The target is a bacterial thioredoxin, a small protein that reduces disulfide bonds in other proteins. The binding site is a largely nonpolar surface around its active-site loop, bordered by loops with exposed backbone.

Target sequence: MADKLTHLTDDNFEQTISQGVTLVDFYATWCGPCRMIAPIVEQLATMVQGKARVAKLDIDQAQQTTASLQITSVPTLIVFKDGKEVKRVVGVKDLDYLLNLVQSFG

The binder is a nanobody, and its starting sequence is: QVQLVESGGGVVQPGRSLRLSCAASGSGFSIIEMGWYRQAPGKQRELVASIASRTGRTNYADSVKGRFTISRDNSKNTMYLQMNSLKPEDTAVYYCYADVRLLDDDNPYSYASYWGQGTQVTVSS

Co-folded model of the target and the binder:
């Protein structure tokens, strides 16, 4: 479990994604695939530091945000630009995929 | 896209049985494992039972071993949880989940977990 990522809650979600490019890793603690992608998301955060924000959100703790975005699978990765969802992908992805995804909206 | 639909919940007296079903539908995936989580009010979601698709290997929480049996009907993409000797402690919303490999991706590790909306099981006299 990495401490370098911003942890999003129902209270800070909208402000956090409101400006710039933010990728959010929606996960659950009971989710095996979520543990597989976690180190990749941490590495992504290091590689895009200063250009985009990378954050994570526990779907069981941020239930209002999870419901409003209609998250039905984990991991789900959503890229927001200036507060608007611009891309959503489901499942474990490799680093090159995520880097290209984030940079395409930068 | 994967959809999971649970059924079979209800209100029963202690010592009785229920059988839960979970039907998986959609396309673009292969199922690696299916199982059940449950969540009682004010508690974290916990694993109840799981069954691996390829091997049929099962796993159970200690609290349900010997009372619950998970099984799968490969022909219908349906999983079952037979719950015998129910106790008030088993009262919870039961969620079906599936771990899948997503087939629209060249990455052999493109895995995701999906879950259903849950079915209530209440054990009370």
């Amino acid at each position: 479990m990495a401490d370098k990522l911003t942890h999003l809650t129902d209270d800070n979600f909208e402000q956090t994604i409101s400006q710039g490019v933010t990728l959010v890793d929606f996960y659950a603690t009971w989710c095996g695939p979520c543990r597989m992608i976690a180190p990749i998301v941490e590495q992504l955060a290091t590689m895009v530091q200063g250009k985009a924000r990378v954050a994570k959100l526990d779907i069981d703790q941020a239930q209002q945000t999870t419901a409003s975005l209609q998250i039905t699978s984990v991991p789900t990765l959503i890229v927001f630009k200036d507060g608007k969802e611009v891309k959503r992908v489901v499942g474990v992805k490799d680093l090159d995929y995520l880097l290209n995804l984030v940079q395409s909206f930068g | 896209q994967v959809q999971l639909v649970e059924s079979g919940g209800g209100v029963v007296q202690p010592g009785r049985s229920l059988r839960l079903s979970c039907a998986a539908s959609g396309s673009g995936f292969s199922i690696i494992e299916m199982g059940w989580y449950r969540q009682a009010p004010g508690k974290q979601r916990e694993l109840v039972a799981s069954i691996a698709s390829r091997t049929g290997r099962t796993n159970y929480a200690d609290s349900v071993k010997g009372r619950f049996t998970i099984s799968r009907d490969n022909s219908k993409n349906t999983m079952y949880l037979q719950m015998n000797s129910l106790k008030p402690e088993d009262t919870a919303v039961y969620y079906c989940y599936a771990d899948v490999r997503l087939l629209d991706d060249d990455n052999p590790y493109s895995y995701a977990s999906y879950w259903g909306q849950g079915t209530q099981v209440t054990v009370s006299s």

Numbering runs sequentially along each chain rather than by an antibody scheme. All structures and effects on binding described here come from computer prediction, not from laboratory measurement.

On the target, the site comprises the loop residues W30, C31, I59, D60, I71 to P75 and G91 to K93, the strand residue V90, and the helix residues P33, M36, Q63 and Y97. The nanobody meets it with framework residues Y37 and W115 and with its third hypervariable loop, CDR3, where all the mutations fall. Each variant is made from, and compared with, the best design so far, called the incumbent.

We begin with S to P at position 110, where the serine only grazes target V92 and K93. The variant is inferior by the score and is set aside. Proline keeps just a faint contact with V92. It has no backbone NH and restricts the chain, so it may suit the shape of the loop poorly.

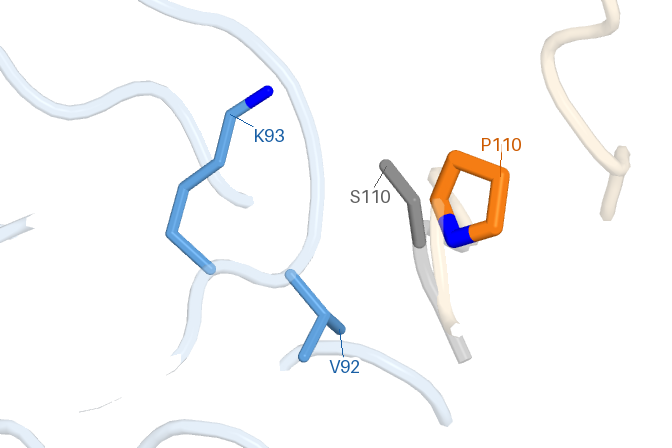
S to P at position 110 beside target V92 and K93, with the old side chain gray, the new one orange and target residues blue. In every panel, a dashed line is a polar contact in that particular model; the discussion ignores those that don't recur across predictions.

Consider S to I at position 113. This serine makes a backbone-to-backbone hydrogen bond with target V74. The mutation is predicted to impair binding severely, and the complex can no longer be modelled with confidence. Backbone pairing holds the chains close together, so there is probably little room for a larger, branched side chain.

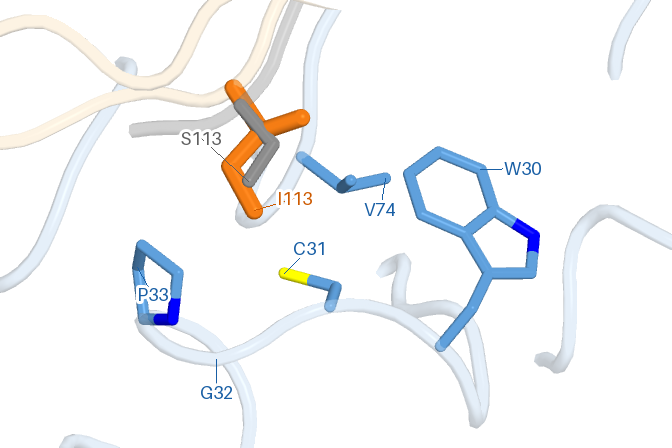
S to I at position 113, laid onto the earlier pose, with target W30, C31, G32, P33 and V74.

One variant combines D to G at position 99 with L to D at position 102. The aspartate brushes target P33, and the leucine rests against target V90. By the score, the result is far inferior. No reliable binding arrangement emerges. Glycine may loosen the loop, and a charge is a poor neighbour for valine, but the two effects cannot be separated.

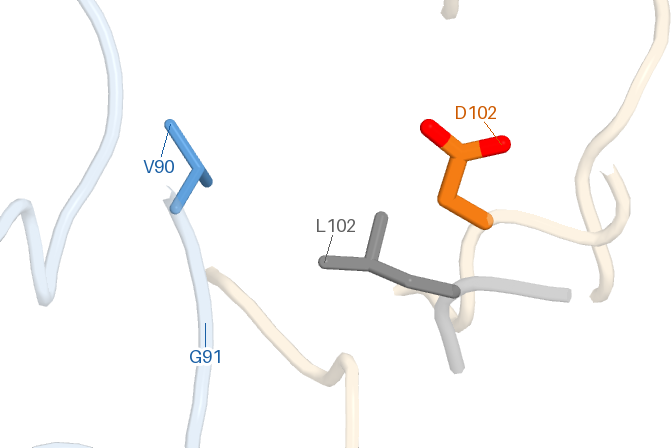
L to D at position 102, with target V90 and G91.

Now take Y to Q at position 109 with S to A at position 113. The tyrosine lightly touches target M36 and V92, and the serine pairs with the backbone of target V74. This variant is superior by the score and becomes the incumbent, carrying both mutations forward. Q109 has no lasting contact, while A113 keeps the backbone bond and nestles against target W30 and C31. Binder R45, Y97 and D99 now pack against target D60, W30 and P33 respectively, although L102 loosens from target V90. A small nonpolar side chain plausibly suits the space beside W30, but either mutation could contribute.

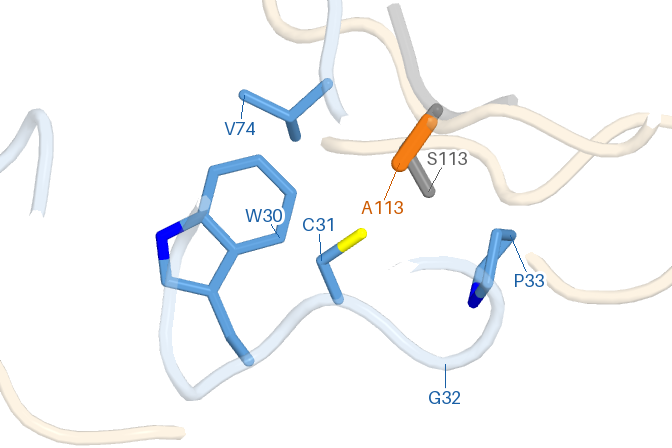
S to A at position 113, with target W30, C31, G32, P33 and V74.

L to D at position 102 is paired with Y to F at position 114. The leucine now only skims target V90, and the tyrosine lies against target S73. Binding is predicted to be impaired, so the incumbent stays. F114 still contacts S73, whereas D102 has no stable partner. Either the added charge or the missing hydroxyl could be responsible.

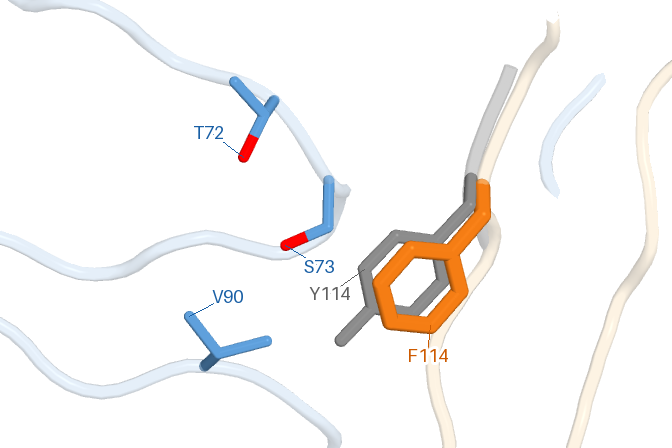
Y to F at position 114, with target T72, S73 and V90.

Next come L to I at position 102, where leucine is marginally in contact with target V90, and A to S at position 113, where alanine sits against target W30 and C31. The score marks this variant as inferior. I102 does pack against V90, but S113 retains only the backbone bond to target V74, and binder Y97 loses its contact with W30. This fits a preference for alanine over serine, without isolating it.

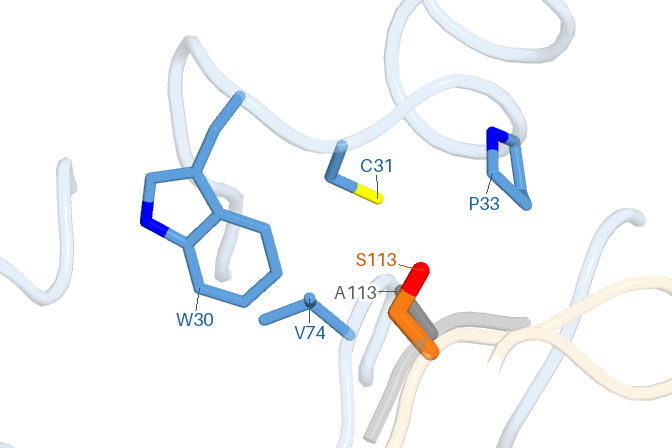
A to S at position 113, with target W30, C31, P33 and V74.

S to Y at position 110 accompanies A to M at position 113. In the incumbent, the serine hydrogen-bonds to the backbone of target V92, and the alanine contacts target W30, C31 and V74. The pair is predicted to impair binding greatly. Y110 finds no steady partner, while M113 keeps alanine's contacts. Binder L102 and Y114 gain target V90, and W115 pairs with the backbone of target T72, but the packing by binder R45, Y97 and D99 disappears. The added bulk seems to shift the nanobody away from a better fit.

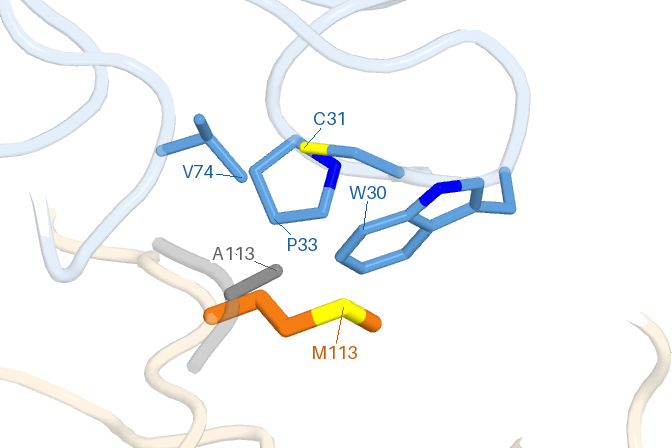
A to M at position 113, with target W30, C31, P33 and V74.

Turn to Y to L at position 111. The tyrosine covers target P33, M36 and V92 and pairs with the V92 backbone. Predicted binding is essentially unchanged, and the incumbent is kept. Leucine preserves the backbone bond and the packing on P33 and M36, though its packing on V92 and the hydrogen bond from binder S110 lapse. This patch apparently accepts a nonpolar side chain with or without a ring.

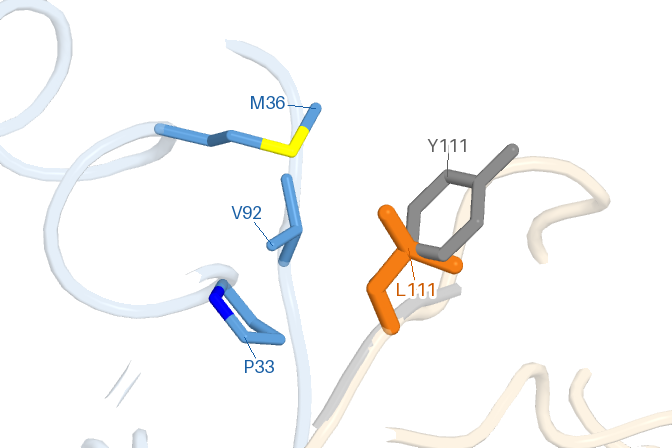
Y to L at position 111, with target P33, M36 and V92.

Y to L at position 111 is also tested with S to R at position 110, replacing the tyrosine on target P33, M36 and V92 and the serine bonded to the V92 backbone. The variant is about level by the score and is not adopted. L111 keeps the tyrosine's contacts. R110 hydrogen-bonds to the backbone of target V90 and lies along G91, and binder R45 gains a salt bridge with target D58. However, R110 also approaches the positive charge of target K93, and repulsion may cancel the gains.

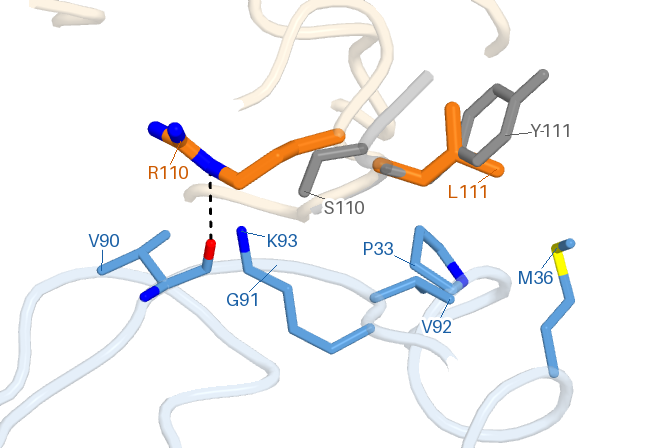
Y to L at position 111 and S to R at position 110, with target P33, M36 and V90 to K93.

Another pairing is Q to Y at position 109 with S to P at position 110. The glutamine has no steady contact, and the serine bonds to the backbone of target V92. The prediction is for impaired binding. Both new residues merely graze V92, although binder N107 picks up a hydrogen bond to its backbone. Proline was unfavorable here on its own, so it is a likely contributor.

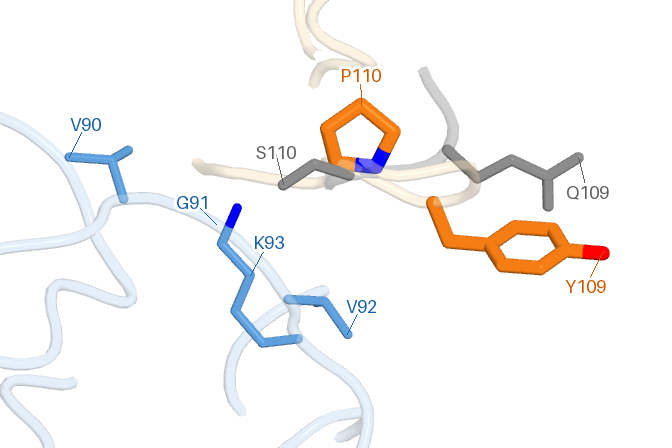
S to P at position 110 and Q to Y at position 109, with target V90 to K93.

S to G at position 110 removes the side chain of the serine bonded to target V92. The score shows no real change, and serine stays. Glycine hardly touches V92, while binder N107 settles against target K93. The hydrogen bond therefore seems dispensable, suggesting that proline's trouble lies more in its rigid ring.

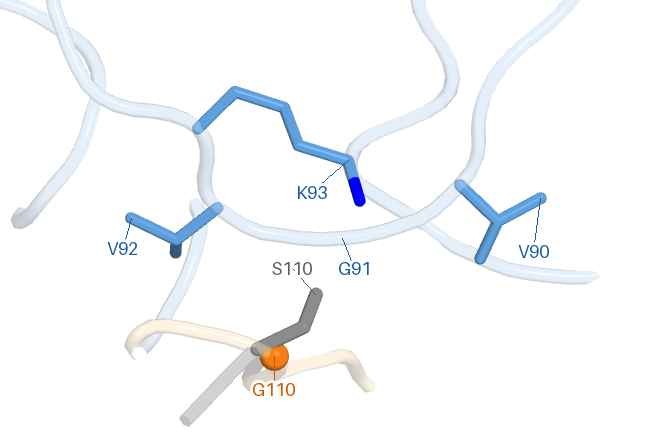
S to G at position 110, with target V90 to K93.

With Y to G at position 97, the binder gives up a ring that leans on target W30. Binding is predicted to stay much the same, and the incumbent stands. Glycine makes no lasting contact, and binder R45, D99 and A113 lose their packing on target D60, P33 and C31 respectively. Binder L102 and Y114 gain target V90, which may compensate.

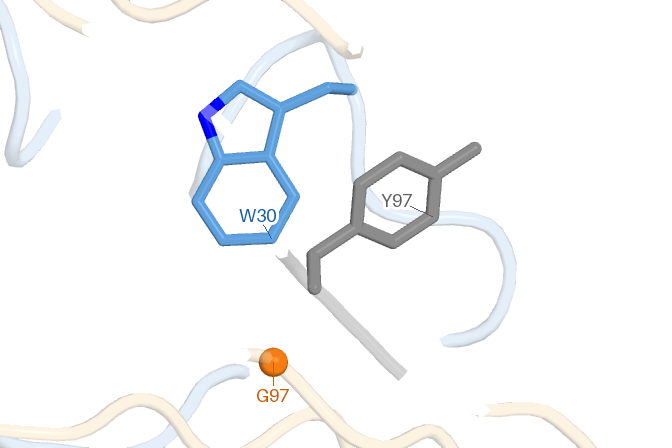
Y to G at position 97, with target W30.

Consider D to T at position 99. The aspartate packs against target P33 and hydrogen-bonds to the backbone of target G32. This mutation is predicted to improve binding, and it enters the incumbent. Threonine keeps the P33 contact without the hydrogen bond. Binder L102 and N107 now pack against target V90 and K93 respectively, while S110 loses its bond to target V92. A charged group is costly to shield from water, so a neutral side chain probably sits more comfortably beside the proline.

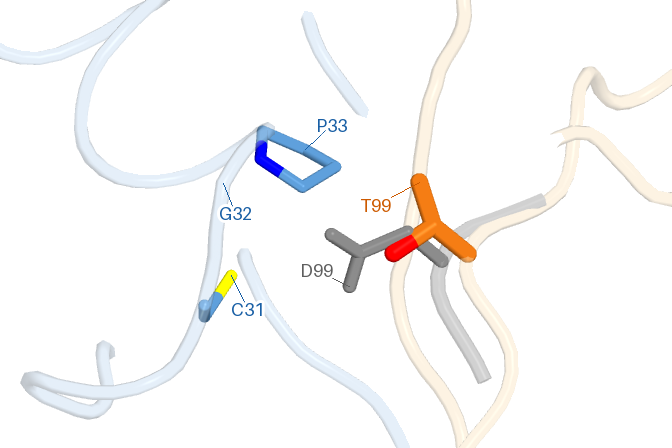
D to T at position 99, with target C31, G32 and P33.

S to F at position 110 replaces a serine that now only brushes target V90 to K93. The variant proves inferior by the score. The ring packs against V90, G91 and K93, but binder L102 and N107 lose their hold on V90 and K93. It appears to displace existing contacts rather than add to them.

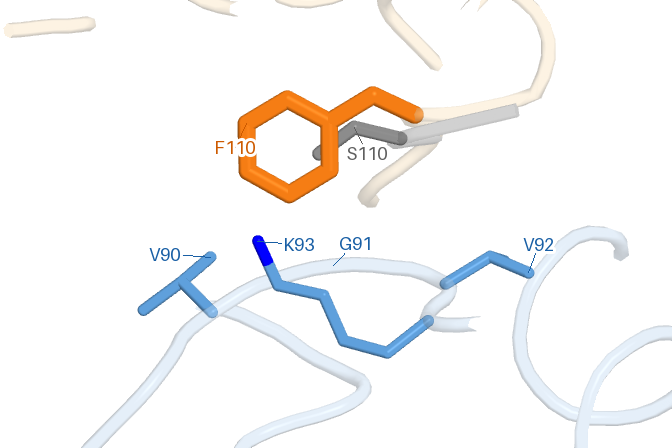
S to F at position 110, with target V90 to K93.

A to V at position 112 is combined with A to R at position 113. A112 lightly touches target P33, V74, P75, V90 and G91, while A113 packs against target W30 and C31 and pairs with the V74 backbone. Together they are predicted to impair binding. The nanobody docks differently, with V112 against target S73, R113 against W30, and the V74 bond gone. The larger side chains probably do not fit the earlier arrangement.

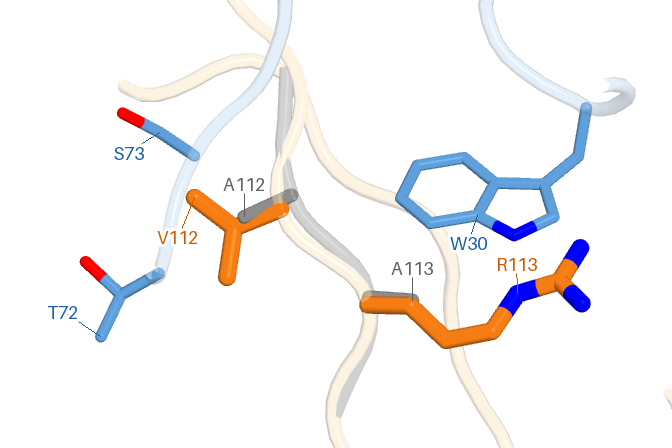
A to V at position 112 and A to R at position 113, with the old binder laid onto the new pose, beside target W30, T72 and S73.

Now take P to V at position 108 with Y to L at position 111. The proline has no steady target contact, while the tyrosine packs against target P33 and M36 and pairs with the V92 backbone. Superior by the score, this variant becomes the incumbent. V108 also stays clear of the target, and L111 keeps the tyrosine's contacts. The salt bridge to target K93 passes from binder D105 to D104, S110 regains its bond to V92, and L102 and N107 lose their packing. Since leucine alone was neutral in an earlier background, removing the proline may let the loop settle better, though this is not tested separately.

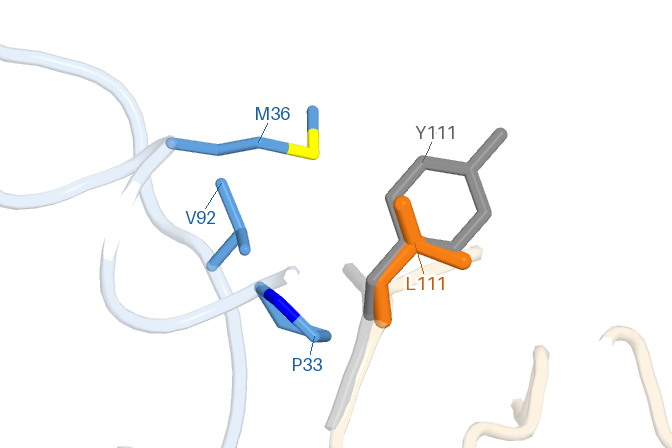
Y to L at position 111, with target P33, M36 and V92.

This last incumbent is the best design overall, far superior to the start by the score, with a confidently predicted interface. It carries T99, V108, Q109, L111 and A113.

Final sequence: QVQLVESGGGVVQPGRSLRLSCAASGSGFSIIEMGWYRQAPGKQRELVASIASRTGRTNYADSVKGRFTISRDNSKNTMYLQMNSLKPEDTAVYYCYATVRLLDDDNVQSLAAYWGQGTQVTVSS

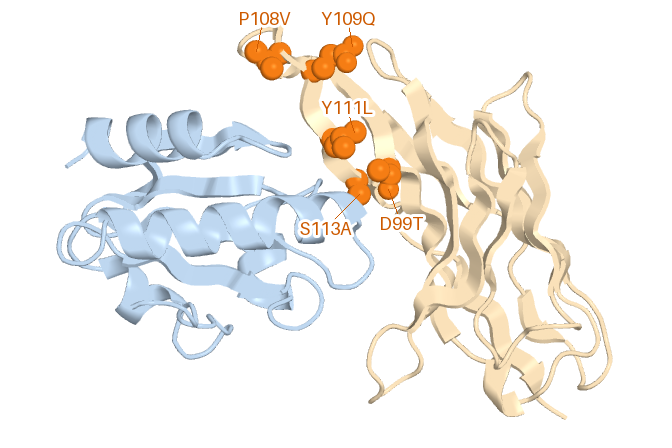
The final complex, with the target pale blue, the binder pale orange and side chains that differ from the start as orange spheres.

For this target, the predictions favor a binder that pairs its backbone with target V74 and V92, here through positions 113 and 111, and covers the nonpolar surface nearby. Binder Y37, Y97 and W115 surround target W30, although Y97 appears expendable. W115 also reaches target I59 and I71 to V74, and binder Y114 rests on target S73. Position 113 does best with alanine, position 111 takes leucine or tyrosine over target P33 and M36, and position 99 prefers neutral threonine to aspartate beside P33. At the rim, opposite charges meet, with binder R45 at target D60 and binder D104 at target K93.

The predictions argue against bulk at position 113 and against proline or an aromatic ring at position 110, where serine or glycine suffices. Aspartate at position 102, near target V90, is also suspect, though it was only tested alongside other mutations.